# Binder recognition of a DUF3237 protein

The target is a DUF3237 domain-containing protein from Sphingomonadaceae.

Target sequence: MTELSIALDREPQFIAKIGFAPAFEVRLEFEPVRIEQTPHGERRMRKIVGGAISGKIEGAVYPSGGGDYSLKRTDGVTDLNTHIVLRDKKGEWLYIRNIGYARLDGYQRVTSCMDVDVRSDHNWVLGLFFVGVIEEPNDASALIRFFEVL

Starting binder sequence: SSAADIAELEQLLARLLALAADPGVTSEDLERIKSEARDAIFEIRRRRDDDDDDDDADAIEELTYQFWLNANDLQFALEQ

Predicted structure:
């Protein structure tokens, strides 16, 4: 038995019961980004002017709310901070707050707080943890796929 | 003016619906009208103030919502 074999025998033996199930995707449309150099890094600000949600919730982004207020740090990582206000086809509201990271290698991941009225048809989001994967097909839009953490 | 802003959004929505009915519509056509809508909405919001008529503000918000709802429907159809 080698030294490596002994070290592997000491590895944790628990099995994590974490899974992911797709919930919905959100397409965001932005105004042009404003970029400011601050003592905290490069502040990047984009108001949301439109978008839509599809999947377990169907609707569009509410046009008078929301924005992306990210910070590119000196190490090249961007702290993501996005507020999204959506209205479903029946007029029910959903609020999403995203916090996460974008890296220069293309990794973009967020965790999300979801809020709705407690009487909403969508109140099932209130007790769940969500993660999101972000793609930016162009500089004026983003596609975010949200997953329930099981 | 608010009336001009409402008319602009009504025209954008009508053009989007016409594109959605065109069997030859492309993703490039959709992106082009979305780009026009982003610019229009940005300018409309920059011009508005707190003294504007609430009914006009509600109409602008509803037209904007309907545009993006229908744009998303067309986007989904083009991706099939």

All structures and binding effects here are computed rather than measured, and they may be mistaken.

## The contact at target Gly59 and Ala60

Trial 1 makes two edits, Lys34Leu and Leu69Ile. Lys34, on binder helix 2, forms a salt bridge with target Glu29, while Leu69, on helix 3, rests against target Gly59, Ala60 and Lys89. Computed binding goes down. Leu34 only grazes Glu29, Ile69 no longer reaches Lys89, and binder Tyr65 loses its hydrogen bonds to the target backbone. Either the missing charge or the differently branched side chain could be responsible.

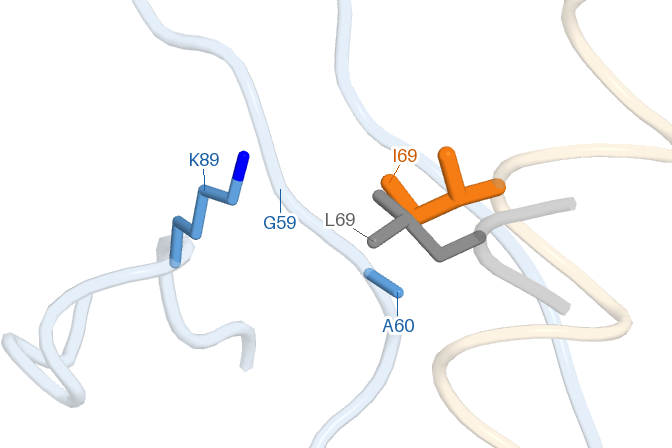
Leu69Ile beside target Gly59, Ala60 and Lys89, with the old side chain gray, the new one orange and target residues blue, as in all close-ups. Throughout, dashed lines are the polar contacts of just the one model drawn; the discussion ignores those that don't recur across predictions.

Trial 2 changes the same leucine alone, through Leu69Ser, again over target Gly59, Ala60 and Lys89. The edit is predicted to be very harmful, and no reliable bound arrangement emerges. Glycine and alanine leave the target's strand exposed, and a small, polar serine probably cannot cover it as leucine does.

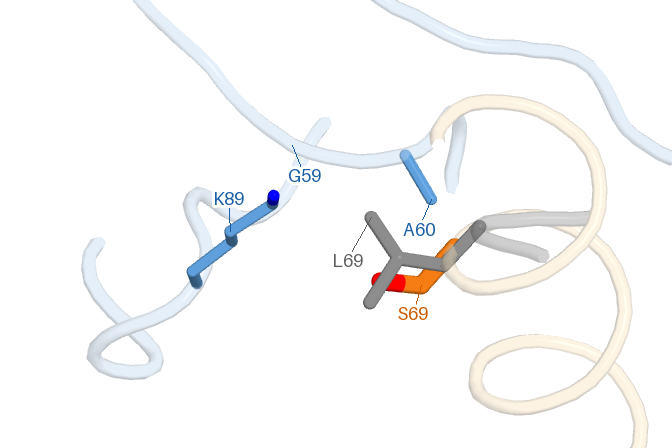
Leu69Ser with target Gly59, Ala60 and Lys89.

## The strand bearing target Arg27 and Glu29

Trial 3 pairs Lys34Arg with Asn72Glu. Lys34 bridges to target Glu29, and Asn72, on helix 3, touches target Ala52. Computed binding goes up, and this design becomes the baseline. Arg34 keeps the bridge and also lies against target Arg27, despite their like charges. Glu72 keeps the Ala52 contact and forms a salt bridge with Arg27, while binder Glu79 loses its own. The new pairing may outweigh Glu72's closeness to the acidic target Glu25, though either edit could supply the gain.

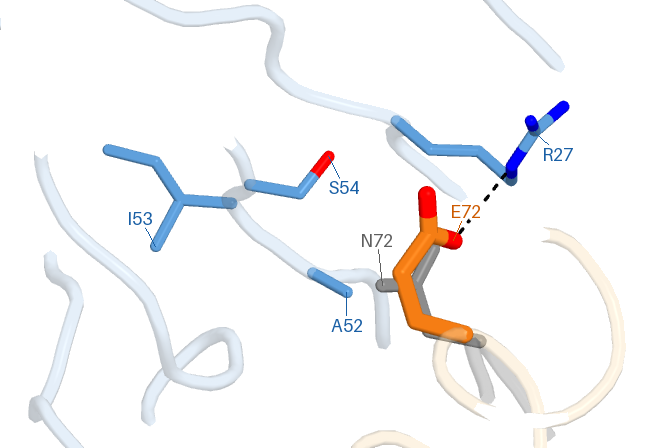
Asn72Glu with target Arg27, Ala52, Ile53 and Ser54.

## The center and its flanks

Trial 4 combines Arg38Lys, Arg45Leu and Trp68His. On helix 2, Arg38 bridges to target Glu29, touches Val49 and Ala140, and hydrogen-bonds to Ser141, while Arg45 bonds to the backbone of target Ile48 and Pro63. Trp68, on helix 3, covers target Glu29 and Gly50 and bonds to the Val49 backbone. Computed binding goes down sharply, leaving no dependable model of the complex. Lysine preserves the charge at 38, but the set probably sacrifices too much hydrogen bonding and ring surface.

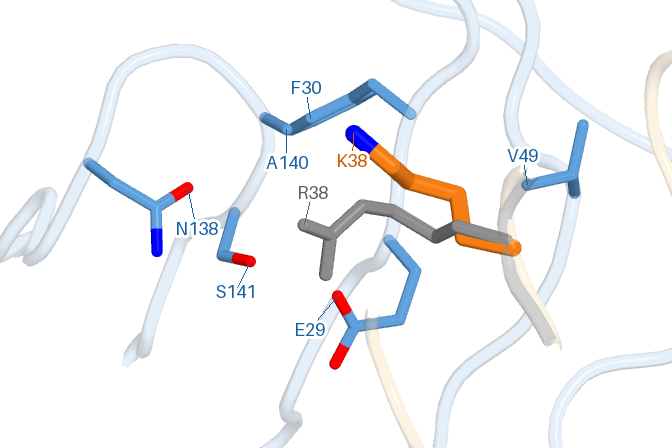
Arg38Lys, overlaid on the baseline's pose, with target Glu29, Val49, Ala140 and Ser141.

Trial 5 introduces Phe42Ala and Asp73Trp. Phe42, on helix 2, leans on target Glu31 and Pro32, whereas Asp73, on helix 3, hardly reaches target Lys89. The pair is predicted to be strongly harmful. Ala42 retains Glu31 but loses Pro32, Trp73 makes only glancing contacts, and binder Arg45 ends up near the like-charged target Lys47. Uncovering the proline may matter, but so may adding a large ring that finds little to bury.

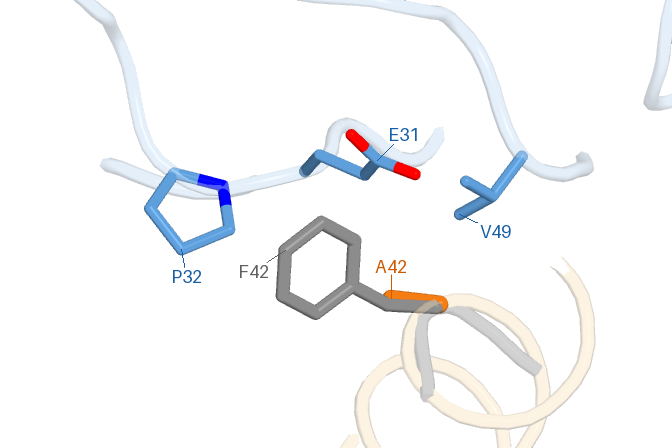
Phe42Ala with target Glu31, Pro32 and Val49.

Trial 6 applies Arg34Tyr, Glu61Asp and Glu72Arg. Arg34 and Glu72 form salt bridges with target Glu29 and Arg27, respectively, and Glu61, on helix 3, contacts target Tyr62 and Pro63. Here computed binding goes down. Tyr34 touches Arg27 without bridging to Glu29, and Asp61 trades a hydrogen bond to Tyr62 for one to target Ser64. Arg72 finds target Glu58 and Ser54 but approaches the positive Lys89. The new bonds apparently fail to repay those given up.

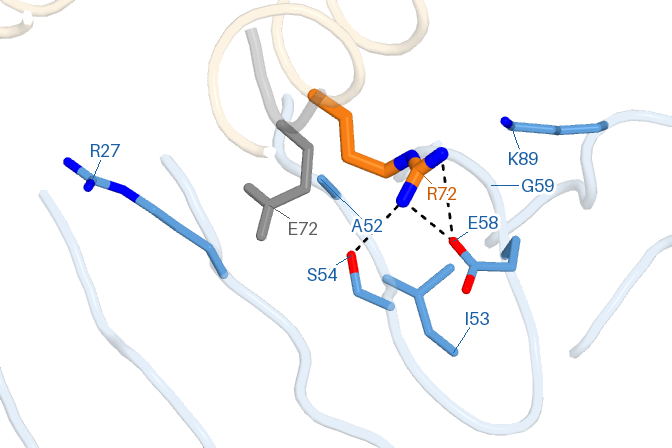
Glu72Arg with target Arg27, Ala52, Ser54, Glu58 and Lys89.

## The edges at target Glu25 and Pro32

Trial 7 makes the single edit Phe76Lys, at a helix 3 position with no lasting target contact. It is predicted to be helpful and joins the baseline. Lys76 forms a salt bridge with target Glu25 and a hydrogen bond with target Ser54, which binder Glu72 now also engages. Although target Arg27 is close, the likely benefit is that an idle ring becomes a charged partner for Glu25, perhaps also easing that residue's repulsion of Glu72.

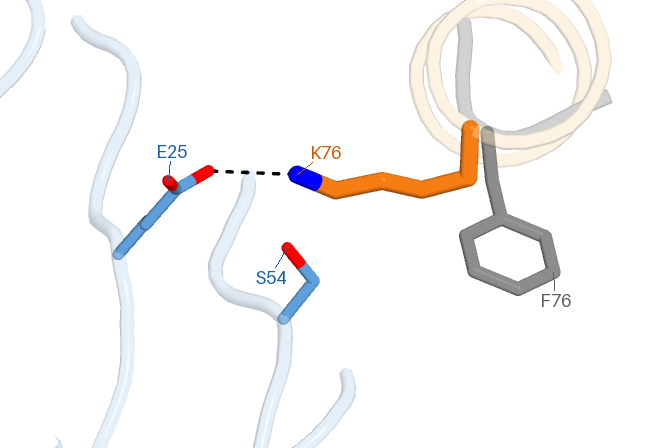
Phe76Lys with target Glu25 and Ser54.

Trial 8 tests Phe42Val, replacing the ring that lies on target Glu31 and Pro32. The edit is predicted to be harmless but brings no clear gain, so Phe42 stays. Valine keeps both contacts and adds target Val49, suggesting that this spot does not require an aromatic ring.

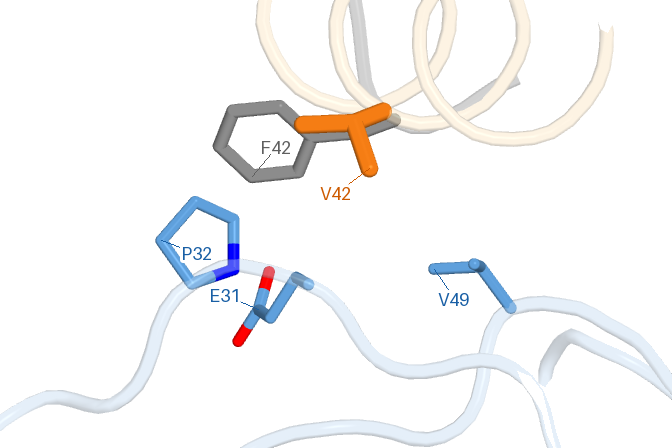
Phe42Val with target Glu31, Pro32 and Val49.

## Around target Glu29 and Val49

Trial 9 brings together Arg38Ala, Glu61Asp and Thr64Tyr. Arg38 bridges to target Glu29 and lies against Phe30, Val49 and Ala140, while Glu61 and Thr64, both on helix 3, touch target Pro63. Computed binding goes down steeply. Ala38 scarcely meets Glu29, and binder Arg34 loses its bridge too. Asp61 hydrogen-bonds to target Ser64, and Tyr64 reaches Val49 and bonds to Glu29. Such neutral contacts seem a poor substitute for a positive partner at Glu29.

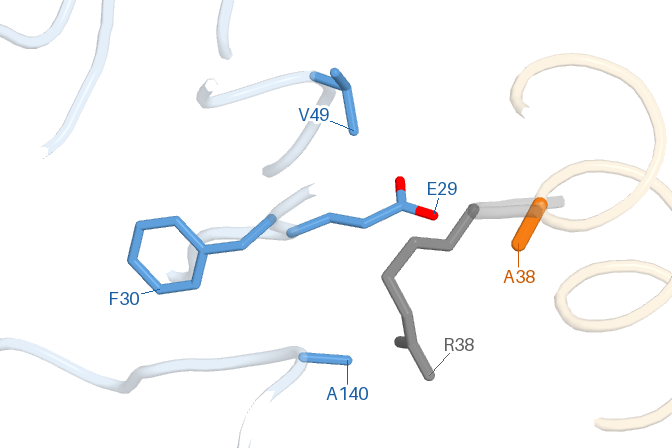
Arg38Ala with target Glu29, Phe30, Val49 and Ala140.

Trial 10 alters two helix 3 neighbors with Trp68Leu and Leu69His. Trp68 covers target Glu29 and Gly50 and bonds to the Val49 backbone, and Leu69 meets target Gly59 and Lys89. The prediction is that these edits are very harmful, with no trustworthy placement of the binder. Losing a broad ring at 68, adding polarity at 69, or both may spoil the fit over the target's glycines.

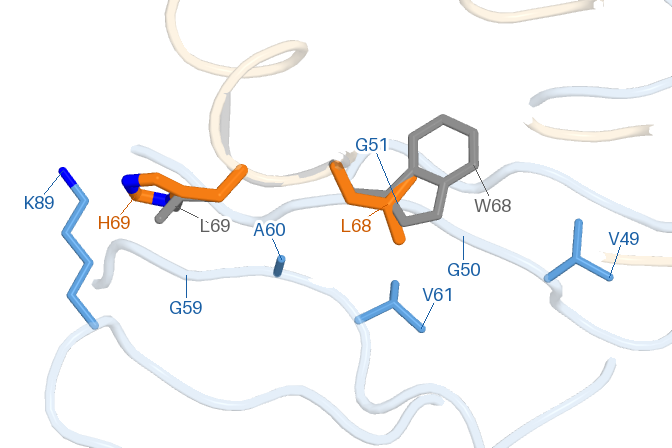
Trp68Leu and Leu69His, overlaid on the baseline's pose, with target Val49, Gly50, Gly59 and Lys89.

Trial 11 consists of Arg38Phe, Glu72Arg and Glu79Tyr. Arg38 pairs with target Glu29, Glu72 engages target Arg27 and Ser54, and Glu79, late in helix 3, only brushes Arg27. Computed binding goes down a long way, and the binder's position becomes uncertain. A plausible cause is the removal of both salt bridges, compounded by a positive charge at 72 near Arg27.

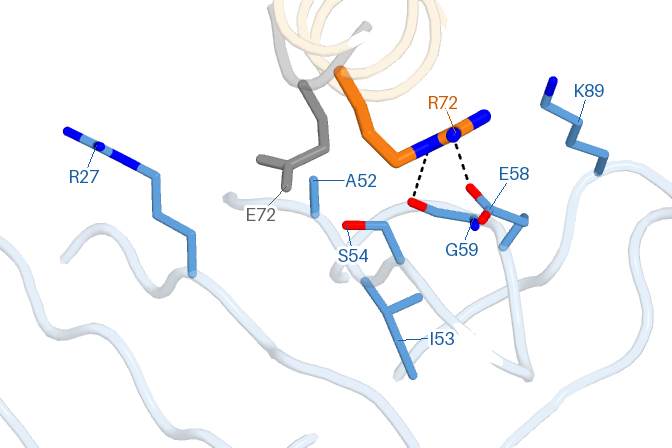
Glu72Arg with target Arg27, Ser54, Glu58 and Lys89.

Trial 12 makes the edits Arg34Asp, Arg38Val and Gln75Glu. Both arginines bridge to target Glu29, and Gln75, on helix 3, rests against target Arg27. Together the edits are predicted to be severely harmful, and no convincing complex forms. Glu75 could in principle suit Arg27, but Glu29 loses its positive partners and would face an acid at 34, which probably repels it.

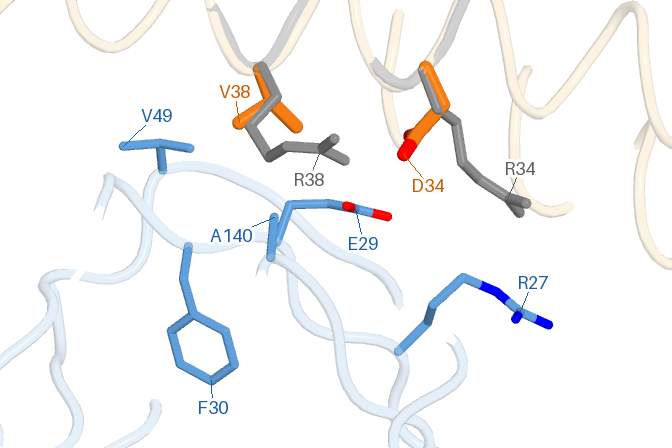
Arg38Val and Arg34Asp, overlaid on the baseline's pose, with target Arg27, Glu29, Val49 and Ala140.

Trial 13 tries Arg38Met, Glu61Gly and Glu79Ser. Arg38 spans target Glu29, Phe30, Val49 and Ala140, Glu61 touches target Pro63, and Glu79 skims target Arg27. Computed binding again goes down markedly. Met38 still touches Glu29 and Val49, but neither it nor binder Arg34 makes a salt bridge, and Gly61 and Ser79 contribute little contact. Methionine seems to mimic arginine's length without replacing its charge, and glycine may also loosen helix 3.

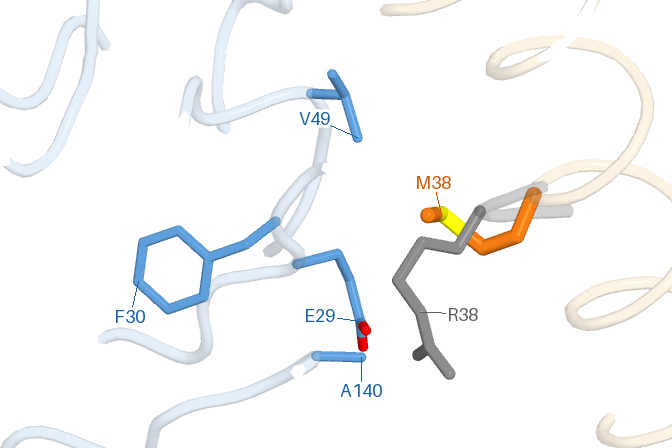
Arg38Met with target Glu29, Phe30, Val49 and Ala140.

Trial 14 couples Arg38Leu with Lys76His, at residues that form salt bridges with target Glu29 and Glu25, respectively. This combination is predicted to be very harmful. Leu38 touches only Glu29, and His76, probably mostly uncharged, sits loosely near target Ser54 and Glu58. Binder Arg45 gains a bridge to target Glu31, which apparently cannot offset the lost ones.

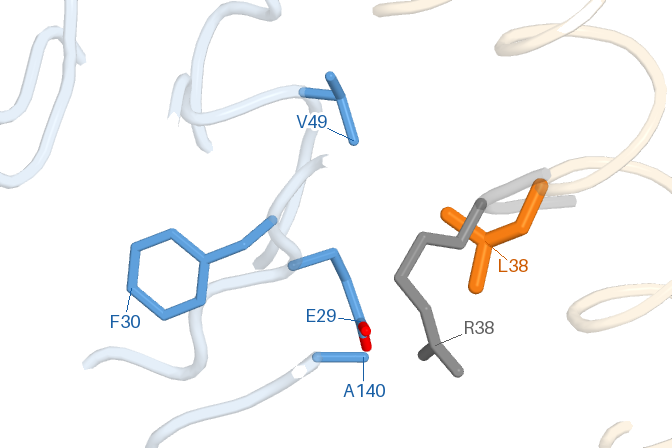
Arg38Leu with target Glu29, Phe30, Val49 and Ala140.

## The surface from target Gly59 to Pro63

Trial 15 combines Phe42Arg, Leu69Phe and Glu79Phe. Phe42 lies on target Glu31 and Pro32, Leu69 on target Gly59 and Lys89, and Glu79 is at the fringe of target Arg27. The set is predicted to be harmless, about level with the baseline, and is not kept. Arg42 preserves both contacts, Phe69 covers target Glu58 and Gly59, and Phe79 has no stable partner. Arginine's long chain and a nonpolar ring at 69 seem adequate substitutes, though opposing effects could cancel.

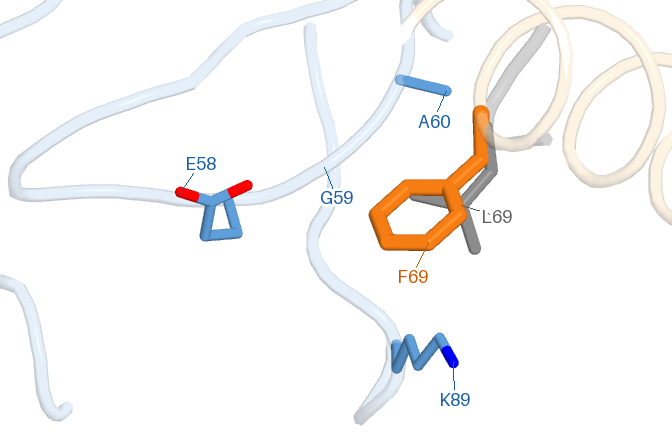
Leu69Phe with target Glu58, Gly59, Ala60 and Lys89.

Trial 16 edits helix 3 with Glu61Lys, Tyr65Met and Trp68Tyr. Glu61 touches target Pro63. Tyr65 rests on target Ala60 and Arg87 and bonds to the backbone of Arg87 and Asp88, while Trp68 covers target Glu29 and Gly50 and bonds to the Val49 backbone. Computed binding goes up, and all three edits enter the baseline. Lys61 adds target Tyr62, Met65 extends to Tyr62 and Pro63, and Tyr68 adds target Gly51. Binder Arg45 bridges to target Glu31, while Arg34 releases Glu29. Broader packing may outweigh the lost backbone bonds, but no edit can be credited alone.

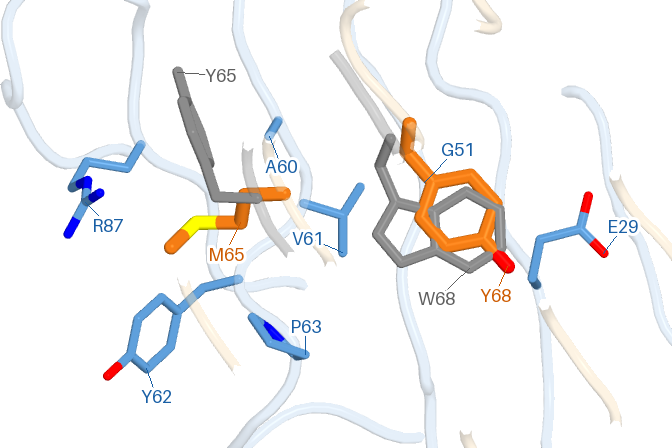
Tyr65Met and Trp68Tyr with target Glu29, Gly51, Ala60, Tyr62, Pro63 and Arg87.

## What the target asks of a binder

The best design comes from trial 16 and carries Lys34Arg, Glu61Lys, Tyr65Met, Trp68Tyr, Asn72Glu and Phe76Lys. Its predicted binding is far better than the starting design's, and its interface is modelled with confidence.

Final binder sequence: SSAADIAELEQLLARLLALAADPGVTSEDLERIRSEARDAIFEIRRRRDDDDDDDDADAIKELTMQFYLNAEDLQKALEQ

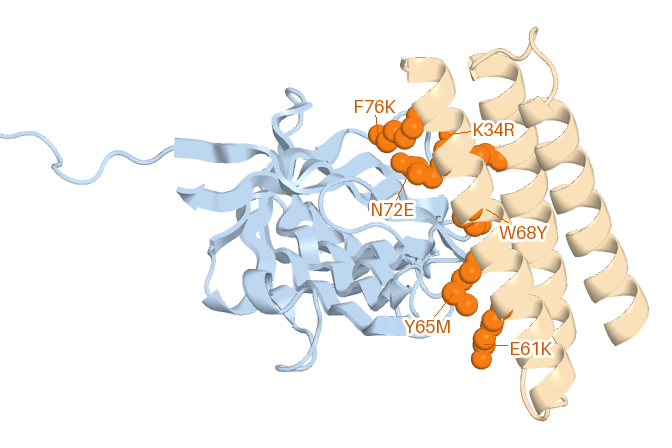
The final complex, with the target pale blue, the binder pale orange and side chains that differ from the start as orange spheres.

On binder helix 2, the predictions favor arginine at 38, facing target Glu29. Every variant replacing it fares far worse, although each carries other edits. Arg45 supplies a backbone bond to target Pro63, Ile41 covers target Val49, and position 42 accepts varied side chains that reach target Pro32. Arginine is retained at 34, though its bridge to Glu29 appears dispensable.

On helix 3, the predictions favor an aromatic ring at 68 over target Gly50, a sizeable nonpolar residue at 69 over target Gly59, and Lys61 with Met65 against target Tyr62 and Pro63. Complementary charges surround this core: binder Glu62 meets target Arg87, Glu72 meets Arg27, and Lys76 meets Glu25. The last has the clearest support, having been tested alone.

The predictions argue against serine at 69 and, less directly, against uncharged residues at 38, an acid at 34, a positive charge at 72, and histidine or leucine at 68.